User: The target is a HIT family protein from Minwuia: MAAGFRIDPRLADMSLAVGDWPLCHVRLVDDGRWPWLLLIPRREGAVELFDLSQADRAALIEEAAEAARAVRELIGADKTNVATLGNQVPQMHVHVIGRLKGDAAWPGPIWGAGEPEPMEPEAAHELVERLRDMVDIRFTF
The starting binder is a nanobody, numbered sequentially along its chain: EVQLVESGGGVVQPGGSLRLSCVASRIIVRLSVVAWYRQTPGNQRDWLATIIFVGYTLYADSVKGRFTVSRDNAKNTVYLQMNSLRPEDTALYYCRDKSRDYWGQGTLVTVSS

Backbone model:
Amino acid sequence: MAAGFRIDPRLADMSLAVGDWPLCHVRLVDDGRWPWLLLIPRREGAVELFDLSQADRAALIEEAAEAARAVRELIGADKTNVATLGNQVPQMHVHVIGRLKGDAAWPGPIWGAGEPEPMEPEAAHELVERLRDMVDIRFTF
Amino acid sequence: EVQLVESGGGVVQPGGSLRLSCVASRIIVRLSVVAWYRQTPGNQRDWLATIIFVGYTLYADSVKGRFTVSRDNAKNTVYLQMNSLRPEDTALYYCRDKSRDYWGQGTLVTVSS
């Protein structure tokens, strides 16, 4: 693993580990209202997209696309959302969310929409297992 | 393969209530996204309600306050409780596993005097 890379505790505390892709550490946010993944490029000091090399930015988009397909398939999502928003947590991370018409924030973005609804631990574990099984890019641990 | 079997349809007077059931096999309802739809002849299926992870529920505006989706994980069953029924609720009602895109056969609800 890259020396000196650490996940900001604020990202870790809100989520469960799914695994590592070639670039990103991937986490599932503990909120049962929607499948919400965090993709965190394993690059020390990365804060903004332009802190990543051109090759890493390309890898990030491919991994985000794979994550988007996974959350779409997981729930039969009507749309996926892919975004960065680092105003509170500066460490570079990409949100990938599956959205259903009529969900808690539809048609708006999920940020600022109500309160997270933590999952039963067994259900969260099963979702992580399902995510691991449905992707073409294999996770390492 | 996934099977979804709806039941509980029938004839009811306006203002009445019915509870529909959707019994699932080969999927675990607790971990699935199950939705209810209805269809009148010649029309597209209209989405009504969905239950997802943790039991979070979503409703179409047309049925909010009258319909409630719920589940019994021990029976692997999703329910649609329909109250204050109106003649325009007359339709064939379907449940659907959205993840795998499987549909039940439907159960008929008729609201008339």

Advisor: Every structure and outcome here is computed, so statements about binding are predictions rather than measurements.

User: What does the swap F53Q do in the first trial?

Advisor: It ranks lower than the starting design. Phe53, in the binder's CDR2 loop, rests against the target's Leu74, Ile75 and Leu127. With glutamine there, the binder cannot be placed reliably. A polar amide is probably a poor substitute for a ring on this hydrophobic patch. The start remains the working design.

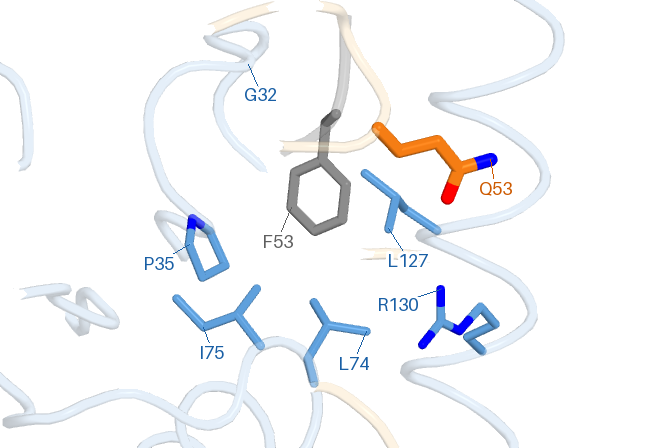
F53Q laid onto the earlier pose near target Leu74, Ile75 and Leu127, with the old side chain gray, the new one orange and target residues blue. Dashes in these pictures mark polar contacts in a single prediction; the text follows the consensus of the predictions, so the two can differ.

User: What about R30Y/R100I?

Advisor: The pair is a predicted loss and is dropped. Arg30 in CDR1 only grazes the target's Glu122 and Ala123, while Arg100 in CDR3 sits near the target's Arg130, a like charge. Removing that repulsion might seem helpful, but the variant has no dependable binding geometry, and the two effects cannot be separated.

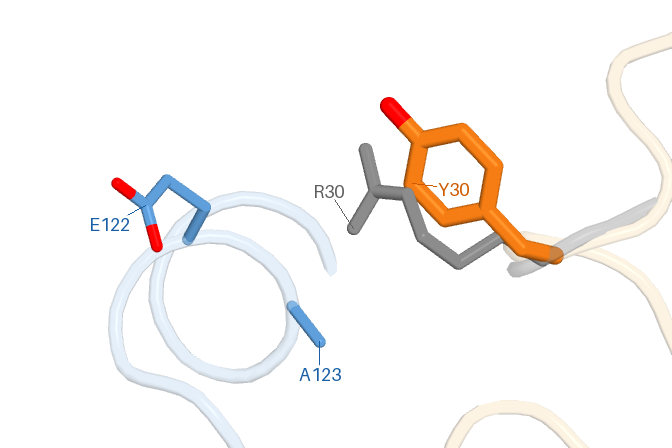
R30Y beside target Glu122 and Ala123.

User: How does F53Y/S99M fare?

Advisor: It is predicted to be neutral, so the working design stays. Tyr53 keeps the target's Leu74 and Leu127 but loses Ile75. In CDR3, Met99 trades serine's hydrogen bond to the target's Leu74 backbone for nonpolar contact with Leu74 and Ile75. The binder's Leu31 also leaves the target's Glu126. These changes may offset one another.

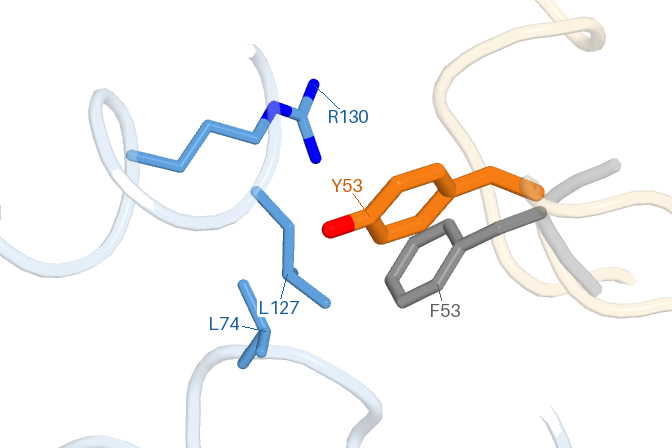
F53Y near target Leu74, Leu127 and Arg130, with the old binder laid onto the new pose.

User: And K98H/R100E, both in CDR3?

Advisor: The modelled interaction gets weaker, and neither swap is kept. The binder's Lys98 forms a salt bridge with the target's Asp78, hydrogen-bonds to the Gly76 backbone and lies against Leu100. Histidine is shorter and mostly uncharged, so it may forfeit that bridge. Glu100 could in principle attract the target's Arg130, but the variant's placement is too uncertain to tell.

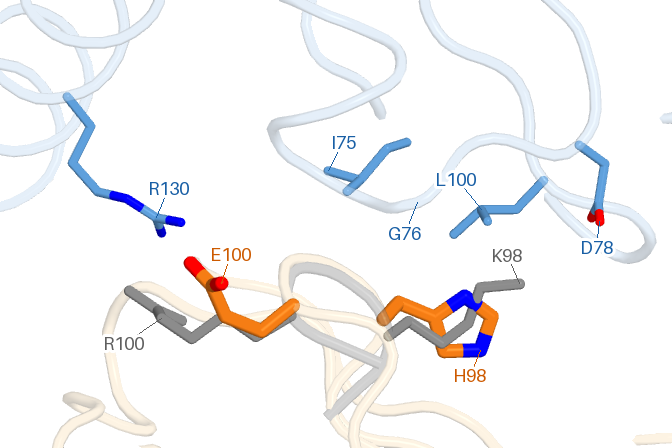
K98H/R100E with target Gly76, Asp78, Leu100 and Arg130.

User: What happens with F53N/L58T?

Advisor: This ranks lower and is set aside. Phe53 again gives way to an amide, while Leu58 in CDR2, which lies along the target's Leu100, Gly102 and Asp103, becomes a small polar residue. No reliable complex emerges. Lost nonpolar surface is a plausible cause, though either swap could be responsible.

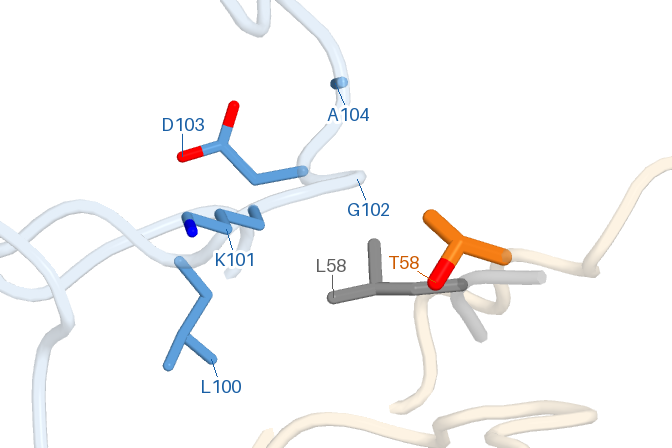
L58T beside the target loop from Leu100 to Ala104.

User: What does S99Q do?

Advisor: It is a predicted gain and becomes the working design. Gln99 keeps the hydrogen bond that serine made to the target's Leu74 backbone, and its longer side chain also reaches Ile75. That added contact seems to outweigh the binder's Lys98 slipping away from the target's Leu100.

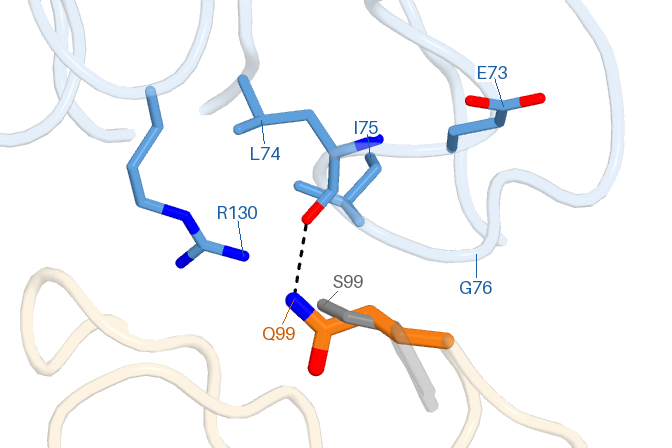
S99Q with target Leu74, Ile75 and their neighbours.

User: From there, what about Y56W/Q99Y?

Advisor: The result is a large predicted loss, so Tyr56 and Gln99 stay. Tyr56 in CDR2 leans on the target's Arg33 and Glu117, and Gln99 engages Leu74 and Ile75. Both replacements are bulkier and might crowd their sites, but without a trustworthy model of the complex, this trial cannot assign blame.

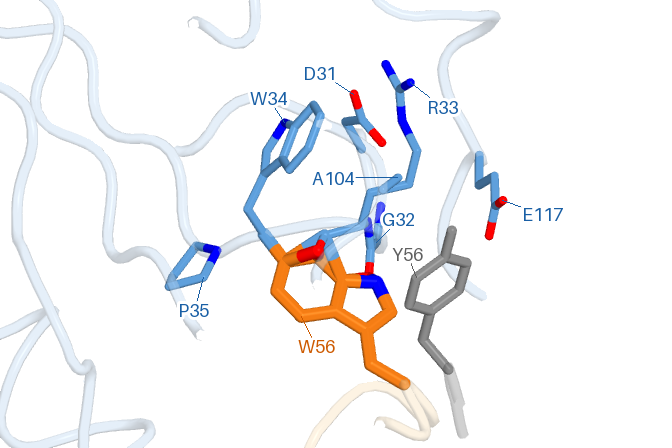
Y56W near target Arg33 and Glu117.

User: And Q99F alone?

Advisor: It ranks far lower and is discarded. Phenylalanine cannot offer Gln99's side-chain hydrogen bond to the target's Leu74 backbone, and the binder finds no convincing position. The missing bond may be only part of it, since Met99 also lacked it in a neutral pair. A rigid ring may simply fit badly here.

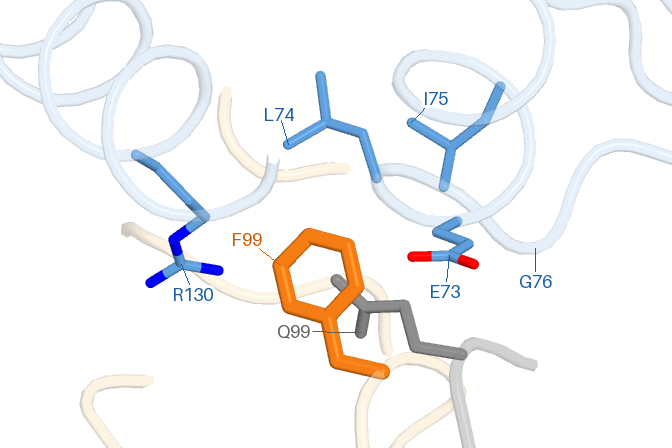
Q99F near target Leu74, Ile75 and Gly76.

User: What comes of I52P/L58F in CDR2?

Advisor: The modelled interaction gets much stronger, and both swaps enter the working design. Ile52 only brushed the target's Gly32, Arg33 and Leu100, and Pro52 makes no persistent contact. Phe58 meets the same target residues as leucine did, Leu100, Gly102 and Asp103, while the binder's Tyr56 loses the target's Arg33. The contacts alone do not explain the gain. The ring may cover the target loop better, and proline may stiffen CDR2.

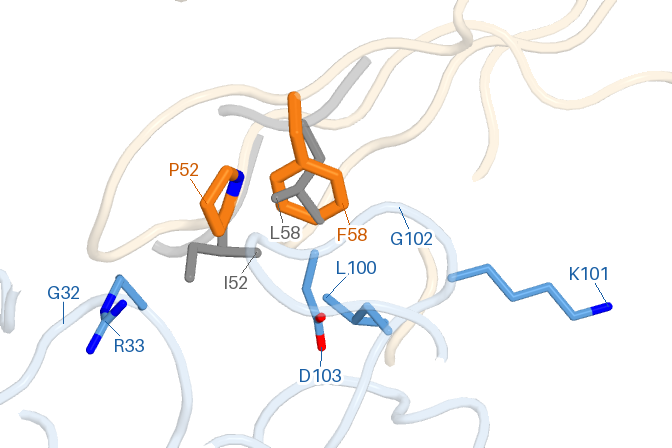
I52P/L58F with target Gly32, Arg33 and the stretch from Leu100 to Asp103.

User: How does F53Q fare in this background?

Advisor: It is predicted to be strongly deleterious, so Phe53 is retained. The ring now lies against the target's Leu74, Leu127 and Arg130. Gln53 hydrogen-bonds to Arg130 but gives up both leucines, and the binder docks differently. A polar bond apparently cannot replace that hydrophobic packing.

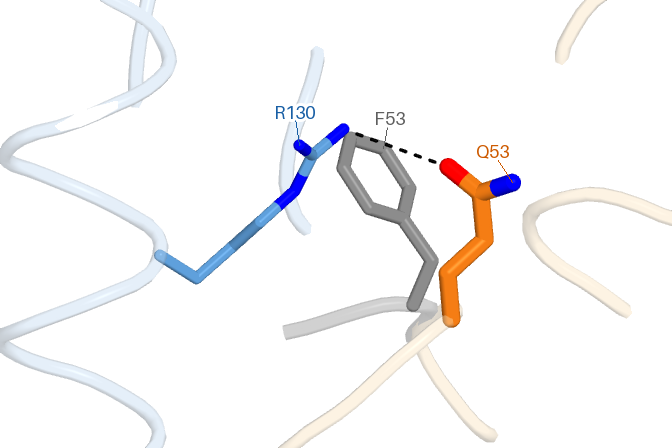
F53Q near target Arg130, with the old binder laid onto the new pose.

User: What about F58L/Q99M?

Advisor: This pair ranks far lower and is not carried forward. Leu58 still touches the target's Leu100, Gly102 and Asp103. Met99 contacts the target's Leu74 and Ile75 but lacks glutamine's hydrogen bond to the backbone. Elsewhere, the binder's Phe53 loses the target's Leu74, and framework Trp47 picks up the target's Lys101. Either swap could contribute.

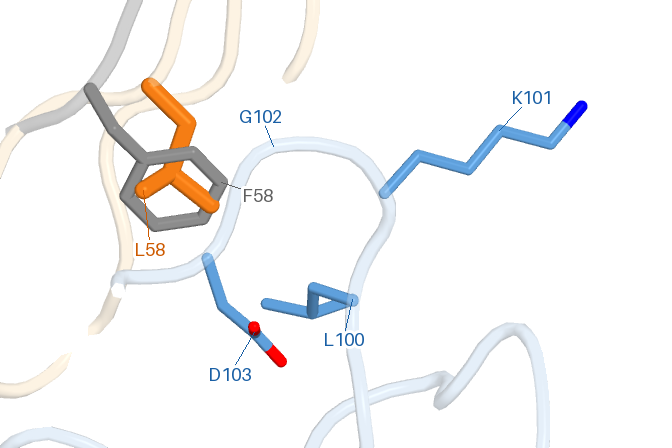
F58L, from the paired swap, beside target Leu100 to Asp103.

User: And F58L by itself?

Advisor: It is a predicted loss, though smaller than the pair's, and Phe58 stays. Leucine has the same target partners as the ring. The binder's Trp47 again gains the target's Lys101, while its Val54 loses the target's Gly32. With Pro52 unchanged, this shows that the predictions prefer phenylalanine at 58, perhaps for its broad, flat face. The comparison also suggests that Met99 added to the previous loss.

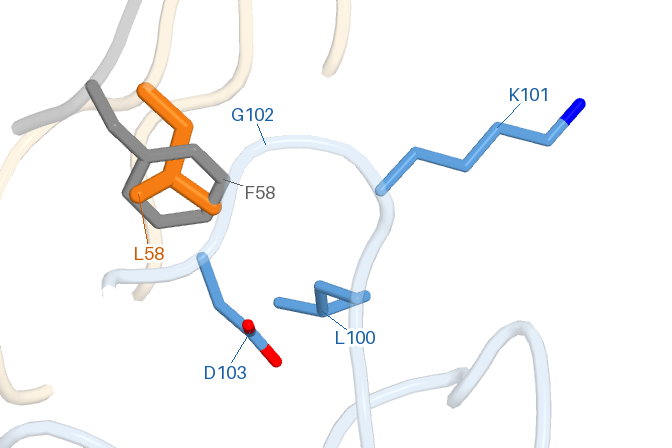
F58L alone, beside target Leu100 to Asp103.

User: What does G55L/Y56S do?

Advisor: It is predicted to be beneficial and joins the working design. In CDR2, Gly55 hardly reached the target's Gly32 and Glu117, whereas Leu55 nestles against Gly32, Trp34 and Pro35. Tyr56 rested on the target's Glu117. Ser56 hydrogen-bonds to it instead, and bonds to the Gly32 backbone through both its side chain and its own backbone.

Nearby contacts shift too. The binder's Phe53 gains the target's Glu126, Val54 moves from the target's Gly32 and Met119 to Ala123, and Leu31 loses its backbone hydrogen bond to the target's Arg130. The new packing and polar bonds plausibly both help, but neither swap is tested alone.

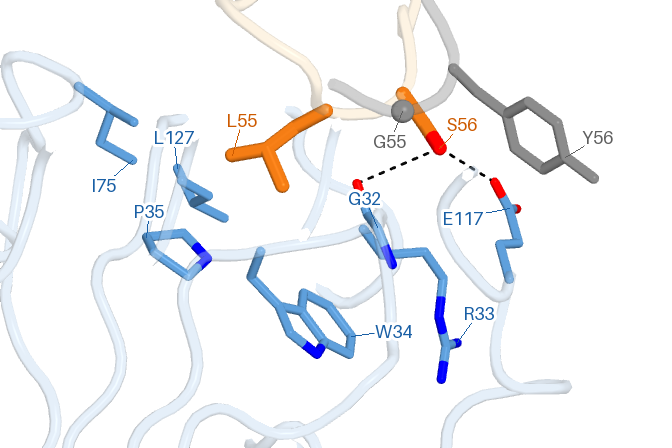
G55L/Y56S with target Gly32, Trp34, Pro35 and Glu117.

User: How about Q99Y on its own?

Advisor: The modelled interaction becomes much weaker, so Gln99 is kept. Its hydrogen bond to the target's Leu74 backbone and its contact with Ile75 give way to a complex too uncertain to interpret. Tyrosine has a hydroxyl yet fares like phenylalanine, which suggests that this site accommodates rings poorly.

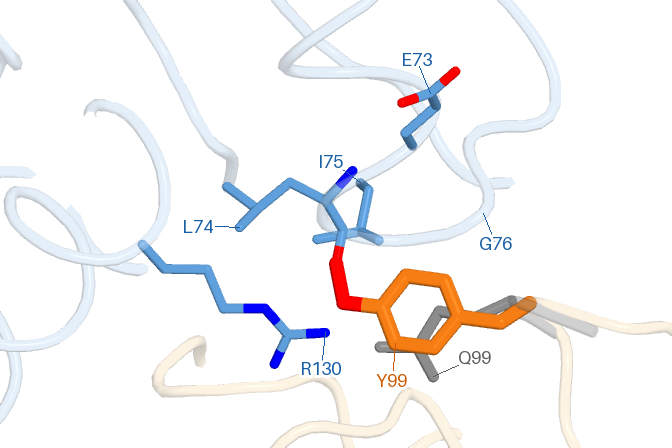
Q99Y near target Leu74, Ile75 and Gly76.

User: And K98H alone?

Advisor: It ranks lower, leaving the working design unchanged. His98 hydrogen-bonds to the target's Gly76 backbone and touches Leu100, but Lys98's salt bridge to the target's Asp78 is gone. The charge pair seems to be worth more than those replacements.

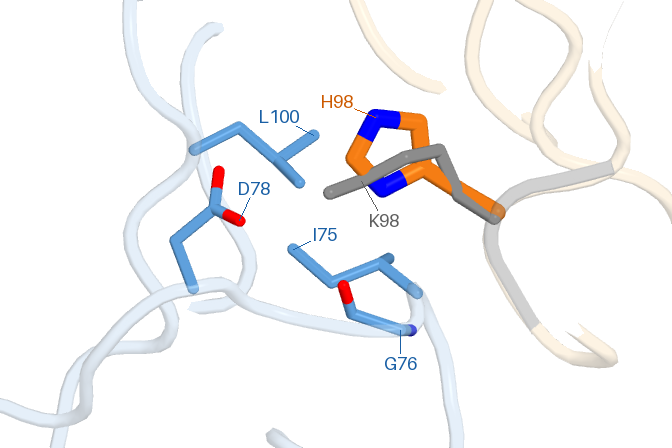
K98H with target Gly76, Asp78 and Leu100.

User: Which design is best overall?

Advisor: The one carrying I52P/G55L/Y56S/L58F/S99Q, which ranks far higher than the start and has a confidently predicted interface: EVQLVESGGGVVQPGGSLRLSCVASRIIVRLSVVAWYRQTPGNQRDWLATIPFVLSTFYADSVKGRFTVSRDNAKNTVYLQMNSLRPEDTALYYCRDKQRDYWGQGTLVTVSS

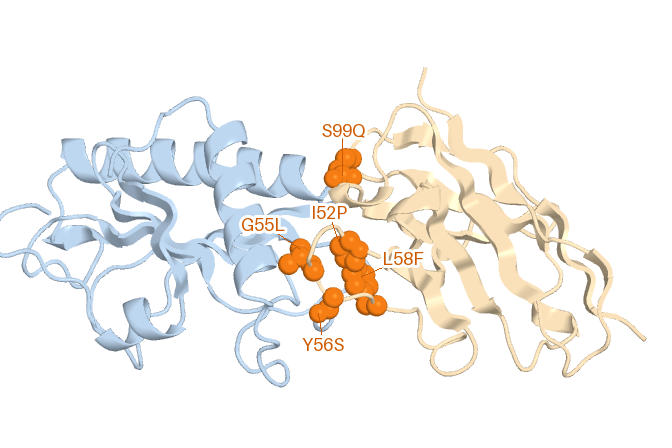
The whole final complex, with the target pale blue, the binder pale orange and the side chains that differ from the start as orange spheres.

User: What does this target want from a binder?

Advisor: The predictions favor aromatic rings at two CDR2 positions: Phe53 on the target's helical patch around Leu74 and Leu127, and Phe58 along its loop at Leu100, Gly102 and Asp103. Tyrosine at 53 appears tolerable, though it is seen only in a pair. Between them, the favored combination is hydrophobic Leu55 against the target's Trp34 and Pro35 with small, polar Ser56 bonding to Gly32 and Glu117. Pro52 accompanies a large predicted gain, but its own contribution is unknown.

In CDR3, the predictions favor a positive lysine at 98 for the target's Asp78, and a flexible glutamine at 99 that bonds to the Leu74 backbone while touching Ile75. CDR1 supports the final model, with Arg30 forming a salt bridge to the target's Glu126, Leu31 against Arg130 and Val33 against Ile75.

The swaps to avoid, by these predictions, are an amide at 53, a return to leucine at 58, histidine at 98 and aromatic rings at 99.